Mutations in a nanobody designed against an Actinomycetaceae N-acetyltransferase

The starting design is a nanobody (VHH) that sits across a loop and the neighbouring strands of an N-acetyltransferase from Actinomycetaceae. The target sequence may be a single domain of that protein. None of these binders has been made or assayed, so every structure and outcome here is a computed prediction.

Target sequence: MEIRDSERGFEAIIDGQVAGFIDVVDDGATLTLPHTITDPAFGGRGVGSALVRRAIEQARTTGRAVRPTCSFAAAWIAKHPDDVAGIEVLE

Starting design: QVQLVESGGGLVQAGGSLRLSCTASGYGFDILSLAWYRQAPGKERELVAAITSGGTINYADSVKGRFTISRDNTKNTVSLQMDSLKPEDTAVYYCNAFAYDRVRKGYEEFWGQGTQVTVSS

Here is the predicted structure of the unmutated complex.
Amino acid sequence: MEIRDSERGFEAIIDGQVAGFIDVVDDGATLTLPHTITDPAFGGRGVGSALVRRAIEQARTTGRAVRPTCSFAAAWIAKHPDDVAGIEVLE
Amino acid sequence: QVQLVESGGGLVQAGGSLRLSCTASGYGFDILSLAWYRQAPGKERELVAAITSGGTINYADSVKGRFTISRDNTKNTVSLQMDSLKPEDTAVYYCNAFAYDRVRKGYEEFWGQGTQVTVSS
């Protein structure tokens, strides 16, 4: 699985197909995550987790807070507190 | 933009077979990702099977080896062959399609109205 930059955020690529994507909106202080979408044909492969983790890496390297407005990203962050240590998570 | 119509549901005895079909009308069937979901009374809707335009297939563990998803891009149909049916397969089955538009709208999702499958013991 490869994670690529896209115009809207990041894409996960499996076997030359877009297996999922995450939208990332950067206002200069906060990365908002409004959509995390996985193709159900690629279910159970950790696609959504990899996308959210990549967005968290972006927030860490750019010094941004994170606002996970999509339910998948919000639930993922709640279940992985170590992965967001030192990052301000907003509602 | 895309309309999905399911058919093939009905009443069948346990151990029997049914074939569900979903016909898509509208533009771009060959680029859609297609899936079947089901919902039993009092339960959440769950994925049954999915197939991409590239032919990648995924099945729920509960149906592996019993159900087969296929698509026919010349007839704009996706089908679900259901063999060795069990009473726990009783549900409304929904056809689902989605398209990822990288340039303009991101993601569009379409649902059929559903077809009832009832498996009697």
């Amino acid at each position: 699985m490869e994670i690529r930059d896209s115009e809207r955020g990041f894409e996960a690529i499996i076997d030359g197909q877009v297996a999922g994507f995450i939208d990332v909106v950067d206002d200069g202080a906060t990365l908002t995550l409004p959509h995390t979408i996985t193709d159900p044909a690629f279910g159970g492969r950790g696609v959504g987790s990899a996308l959210v983790r990549r967005a968290i890496e972006q927030a860490r390297t750019t010094g941004r807070a994170v606002r996970p407005t999509c339910s998948f990203a919000a639930a993922w962050i709640a279940k992985h507190p170590d992965d967001v240590a030192g990052i301000e998570v907003l509602e | 933009q895309v309309q999905l119509v399911e058919s093939g549901g009905g009443l069948v005895q346990a151990g029997g077979s049914l074939r569900l079909s979903c016909t898509a009308s509208g533009y771009g069937f060959d680029i859609l990702s297609l899936a079947w979901y089901r919902q039993a009374p009092g339960k959440e809707r769950e994925l049954v099977a999915a197939i991409t335009s590239g032919g990648t297939i995924n099945y729920a563990d509960s149906v592996k080896g019993r159900f087969t998803i296929s698509r026919d891009n010349t007839k704009n149909t996706v089908s679900l062959q259901m063999d060795s049916l069990k009473p726990e397969d009783t549900a409304v089955y929904y056809c689902n399609a989605f398209a990822y538009d990288r340039v303009r709208k991101g993601y569009e999702e379409f649902w059929g109205q559903g077809t009832q499958v009832t498996v009697s013991s």

Residues are numbered sequentially along each chain, not by an antibody scheme. The binder surrounds the target loop from D39 to F42. In CDR1, S33 hydrogen bonds to target D39, while framework L47 rests against target P40. In CDR2, A50 meets target P40 and A41, N58 bonds to the P40 backbone, and T52 and T56 each bond to target Q17 and touch F42.

CDR3 reaches from that loop onto the strands. Binder F98 lies against target D39 and P40, and Y107 against F21 and I37. Binder Y100 covers target V18 and F21 and hydrogen bonds to E11, which also forms a salt bridge with binder R102. Each candidate is compared with the working design, the best so far, which at first is the starting design.

The first candidate mutates T to L at position 56, in CDR2, and scores far below the working design. The threonine bonds to target Q17 and touches F42, whereas the leucine version has no reliable placement on the target. Leucine is hydrophobic but longer and has no hydroxyl, so the lost bond or the added bulk may be responsible.

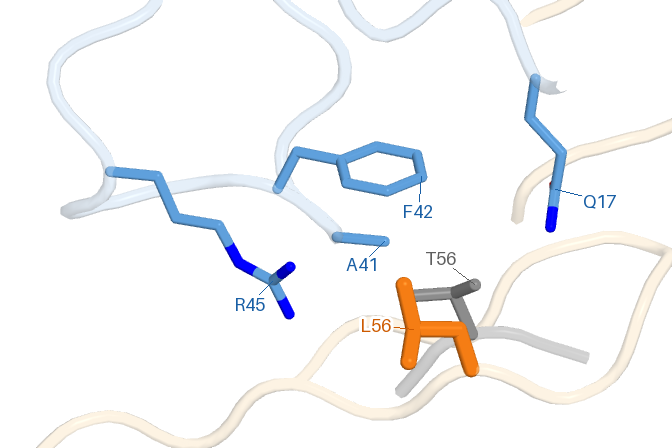
T to L at position 56 near target Q17, A41, F42 and R45, with the old side chain gray, the new one orange and target residues blue. Each close-up shows one of several predicted models, with close polar atoms joined by dashes; a bond that most other predictions lack is treated as absent in the text.

With A to Y at position 50, the modelled interface deteriorates sharply. The alanine methyl group fits against target P40 and A41, and with tyrosine there the binder finds no convincing position. There is probably too little room for a ring between CDR2 and the target loop.

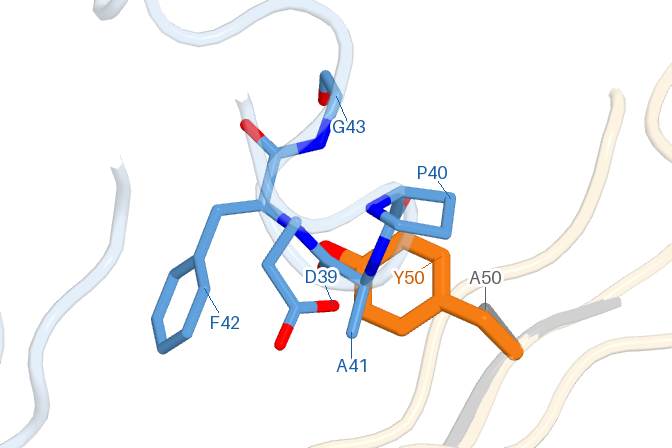
A to Y at position 50, with the variant laid onto the earlier pose beside target D39 through G43.

Mutating N to G at position 58 also scores far below the working design. Asparagine bonds to the backbone of target P40 and touches A41. Glycine has no side chain for either job and may loosen CDR2, which could explain why the predicted complex becomes uncertain.

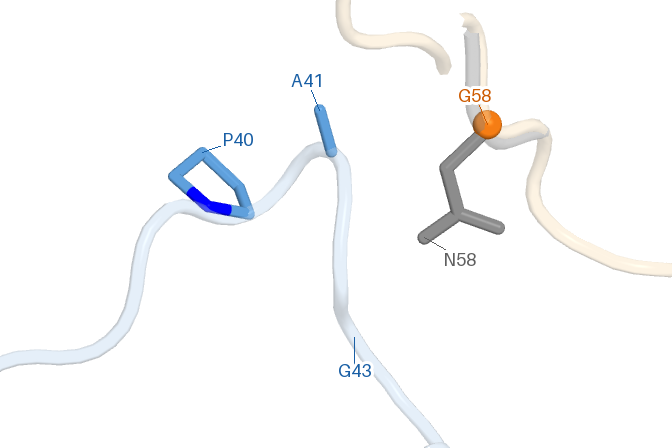
N to G at position 58, with the variant laid onto the earlier pose near target P40, A41 and G43.

In CDR1, S to Y at position 33 makes the modelled interface deteriorate severely. The serine's bond to target D39 gives way to a complex with no dependable arrangement. Tyrosine also has a hydroxyl, but carries it on a large ring, probably well beyond the spot where D39 can accept it.

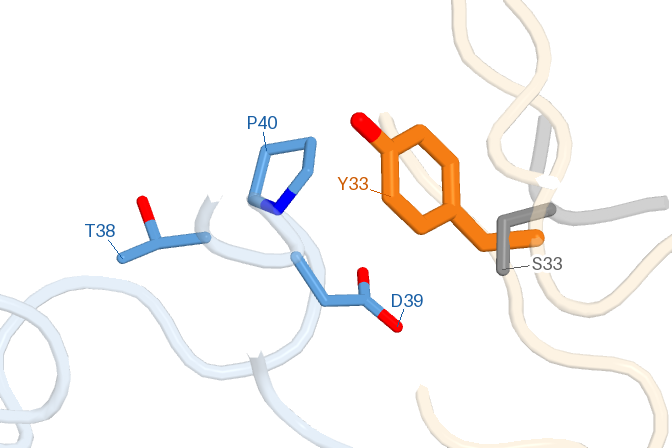
S to Y at position 33 beside target T38, D39 and P40.

The next candidate, N to D at position 58, scores far below the working design and cannot be placed with confidence. Aspartate has nearly the shape of asparagine, but cannot donate a hydrogen bond. If the amide donates to the backbone carbonyl of target P40, as seems likely, the mutation replaces that bond with oxygen facing oxygen.

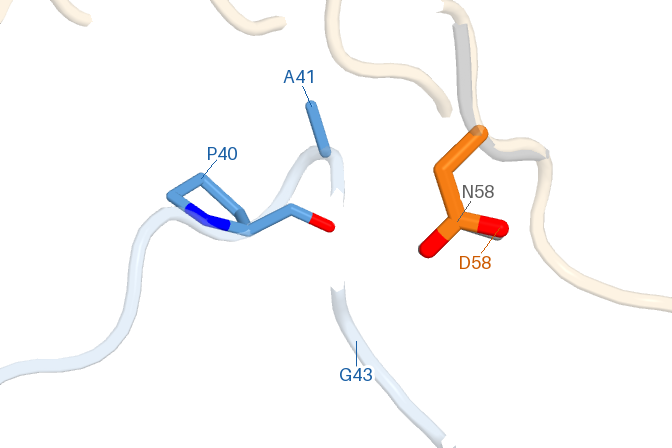
N to D at position 58, with the variant overlaid on the earlier pose by target P40, A41 and G43.

For S to F at position 33, the result is again far below the working design, with no settled binding mode. Phenylalanine offers target D39 no hydrogen bond and is nearly as bulky as tyrosine. Both rings fare badly, with or without a hydroxyl, which suggests a tight space.

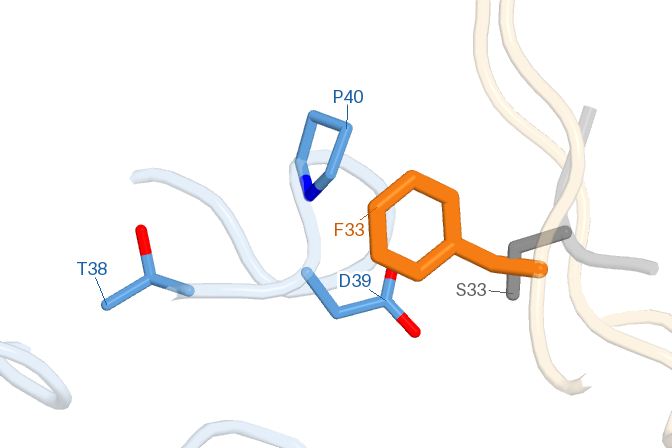
S to F at position 33 next to target T38, D39 and P40.

In CDR3, Y to I at position 107 brings a large deterioration of the modelled interface. The tyrosine ring lies against target F21 and I37, while the isoleucine version has no trustworthy fit. Hydrophobicity alone seems insufficient here, and the patch may need the reach and flat face of a ring.

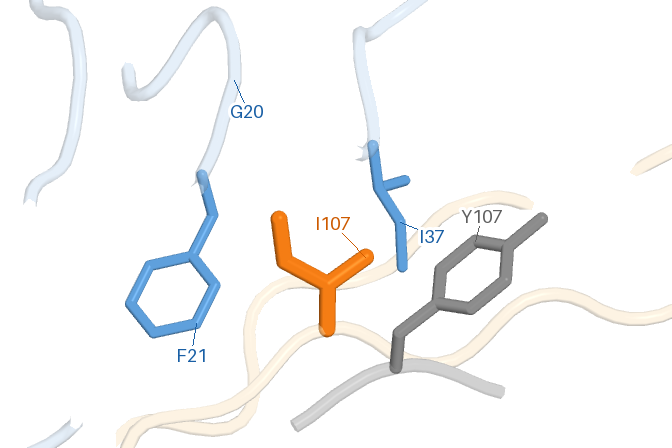
Y to I at position 107 near target G20, F21 and I37.

A candidate with S to K at position 33 scores far below the working design. Lysine could in principle replace the serine's hydrogen bond with a salt bridge to target D39, but no credible complex emerges. Its length probably outweighs the complementary charge.

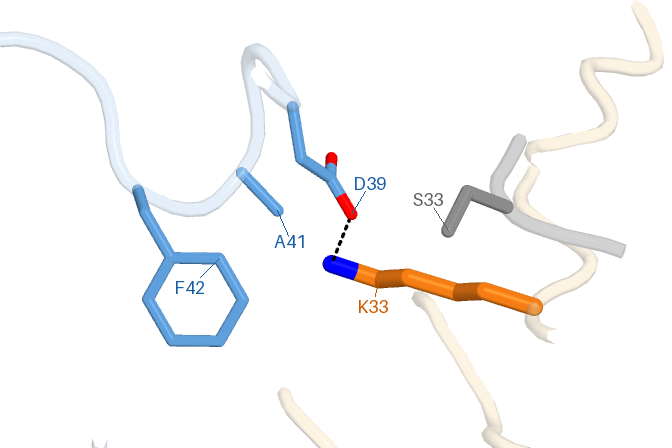
S to K at position 33 with target D39, A41 and F42.

Mutating F to Y at position 98 leaves the modelled interface about level, and the phenylalanine stays. The ring keeps its contact with target D39 and trades P40 for I37. The added hydroxyl gains no hydrogen bond to the target, so it appears to be tolerated without contributing.

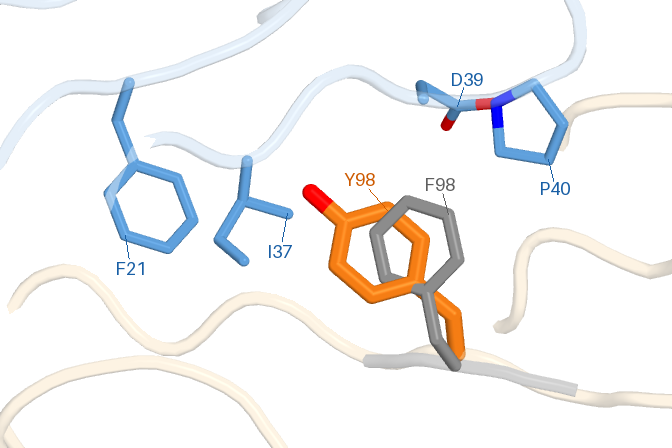
F to Y at position 98 among target F21, I37, D39 and P40.

With T to S at position 52, the modelled interface improves. Serine keeps the hydrogen bond to target Q17 and gives up the threonine's contact with F42. The hydroxyl therefore seems to be the useful part, and removing the methyl may let CDR2 settle more comfortably, though the contacts do not show this. S52 is carried into the working design.

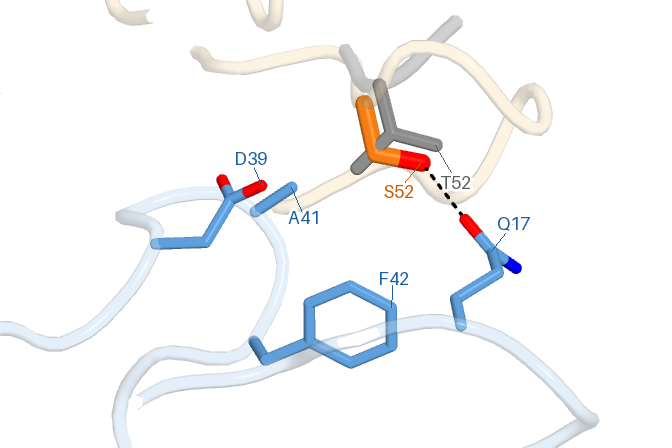
T to S at position 52 near target Q17, D39, A41 and F42.

On this new background, S to D at position 33 scores far below the working design. The serine bonds to target D39, while the aspartate version has no reliable docking position. Besides being larger, it puts a carboxylate next to a carboxylate, so repulsion is a likely contributor.

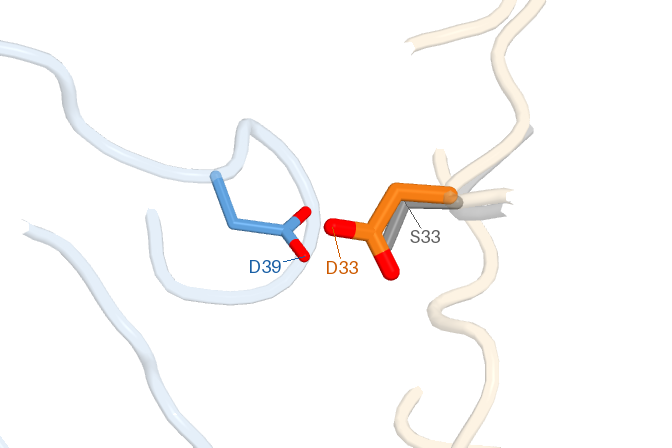
S to D at position 33, with the variant laid onto the earlier pose beside target D39.

When N to D at position 58 is repeated alongside S52, the modelled interface deteriorates, though less steeply than before. This time the complex is defined well enough to inspect: aspartate still touches target A41 but loses the bond to the P40 backbone. That supports the idea that this position needs a donor.

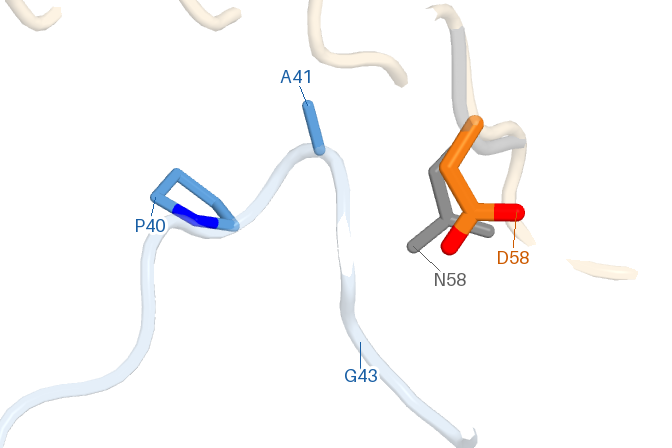
N to D at position 58 on the S52 background, near target P40, A41 and G43.

Also in CDR2, G to Y at position 54 scores below the working design. Glycine bonds to target Q17 through its backbone, and tyrosine replaces that bond with side-chain contact to the same residue. Farther away, binder K105 loses touch with target R8. The ring may shift how the binder sits, but the contacts do not establish which change matters.

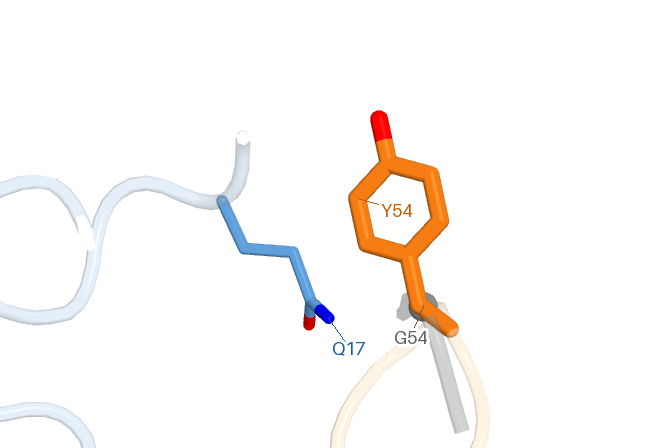
G to Y at position 54 beside target Q17.

The candidate with F to H at position 98 scores about the same as the working design and is not kept. On this background the phenylalanine touches target D39, whereas histidine touches P40. Since tyrosine is also neutral, the position seems to accept rings of differing polarity.

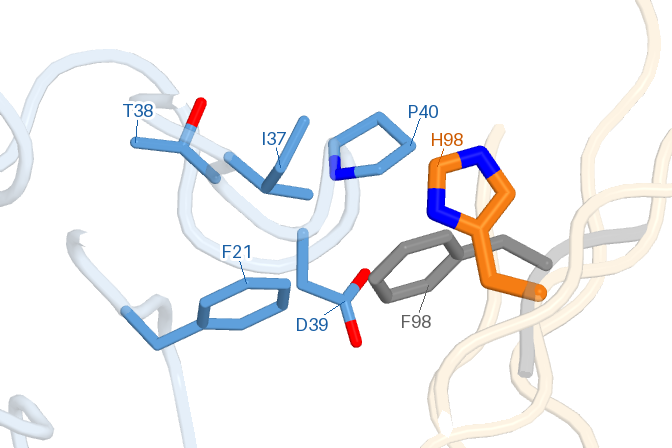
F to H at position 98 with target F21, I37, T38, D39 and P40.

Mutating N to M at position 58 makes the modelled interface deteriorate. Methionine keeps contact with target A41 but loses the bond to the P40 backbone, and a new contact between binder F98 and target F21 does not compensate. Glycine, aspartate and methionine all lack a side-chain donor, the simplest explanation for their shared direction.

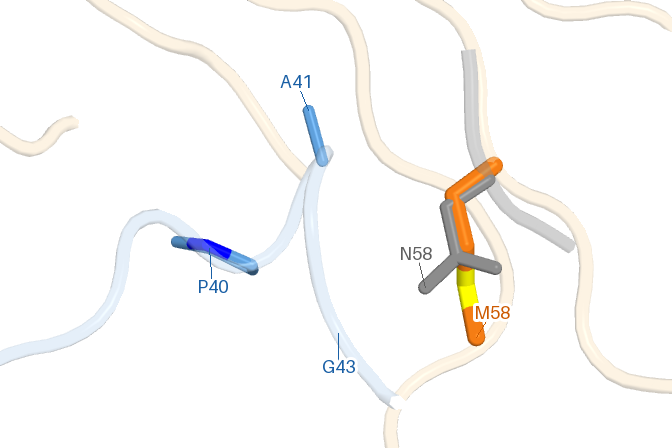
N to M at position 58 near target P40, A41 and G43.

Back in CDR1, F to Y at position 29 scores above the working design. Neither ring makes lasting contact with the target, so the changes appear elsewhere. Binder Y100 loses its bond to target E11 and its contacts with V18 and F21, while binder Y107 gains a bond to E11. Binder A35 now touches target P40, and the backbone of binder R104 bonds to target R8. The new hydroxyl may act indirectly on how the binder's loops sit, but the contacts do not reveal how. Y29 joins S52 in the working design.

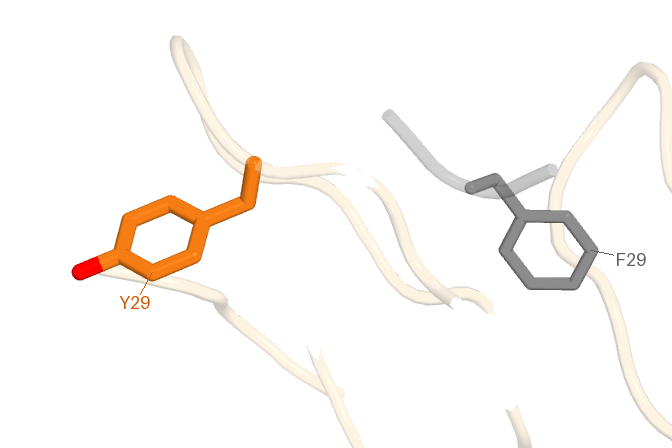
F to Y at position 29, with the old binder laid onto the new pose and no target residue close enough to draw.

With S to N at position 33, the modelled interface deteriorates greatly. Asparagine keeps the bond to target D39 and adds contact with D39 and P40, and binder T56 picks up target A41. However, the binder loses the contact of A35 with target P40, the backbone bond of R104 to R8, and the contact of E109 with I37. Even a modest increase in size seems to displace the binder, in keeping with the other mutations here.

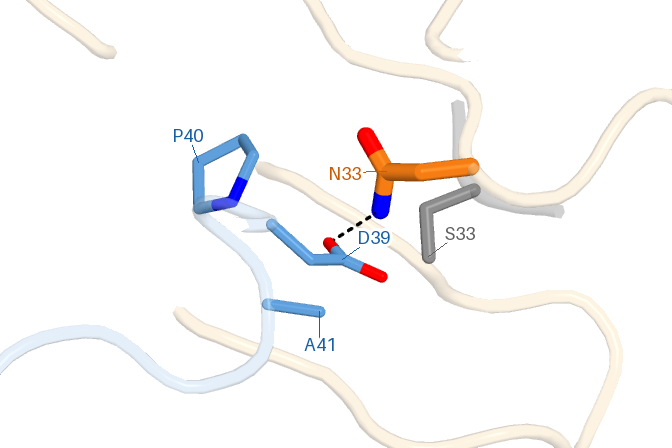
S to N at position 33 beside target D39, P40 and A41.

A candidate with G to H at position 54 scores about level with the working design, which keeps its glycine. Like tyrosine, histidine exchanges the backbone bond to target Q17 for side-chain contact. Losing that bond is thus not always costly, although the ring and the background both differ from the tyrosine case.

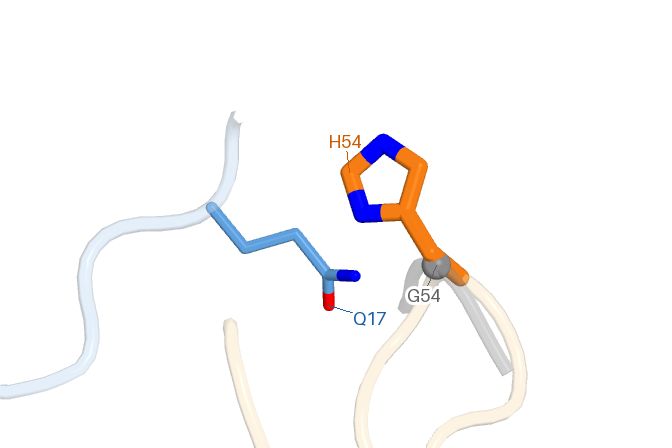
G to H at position 54 next to target Q17.

The best design overall carries T to S at position 52 and F to Y at position 29. It scores far above the starting design, and its interface is predicted with confidence.

Final design: QVQLVESGGGLVQAGGSLRLSCTASGYGYDILSLAWYRQAPGKERELVAAISSGGTINYADSVKGRFTISRDNTKNTVSLQMDSLKPEDTAVYYCNAFAYDRVRKGYEEFWGQGTQVTVSS

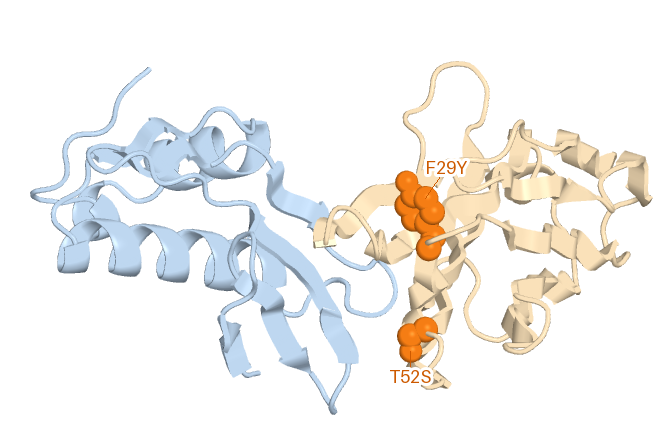
The whole final complex, with the target pale blue, the binder pale orange and the side chains that differ from the start as orange spheres.

The predictions favor small, closely fitted binder residues around the target loop from D39 to F42. They prefer serine at 33 to bond with D39, alanine at 50 against P40 and A41, and asparagine at 58 to bond with the P40 backbone. Binder A35 and L47 complete the surface around P40. Target Q17 is served by the hydroxyls of binder S52 and T56 and by the backbone of G54, where histidine is also tolerated.

On the strands, the predictions favor an aromatic binder residue at 107, where tyrosine ends up covering target V18 and F21 and bonding to E11. Binder position 98, beside target I37 through D39, accepts phenylalanine, tyrosine or histidine, and tyrosine is preferred at 29, away from the contact surface. In the final model, binder K105 also forms a salt bridge with target E7, R104 bonds to R8 and E109 touches I37, though none of these is probed by mutation.

The predictions weigh against larger or charged side chains at binder position 33, a bulky ring at 50, tyrosine at 54, leucine at 56, loss of the donor at 58 and isoleucine at 107. On this target they favor keeping the short hydrogen bonds in place over adding bulk in search of more contact.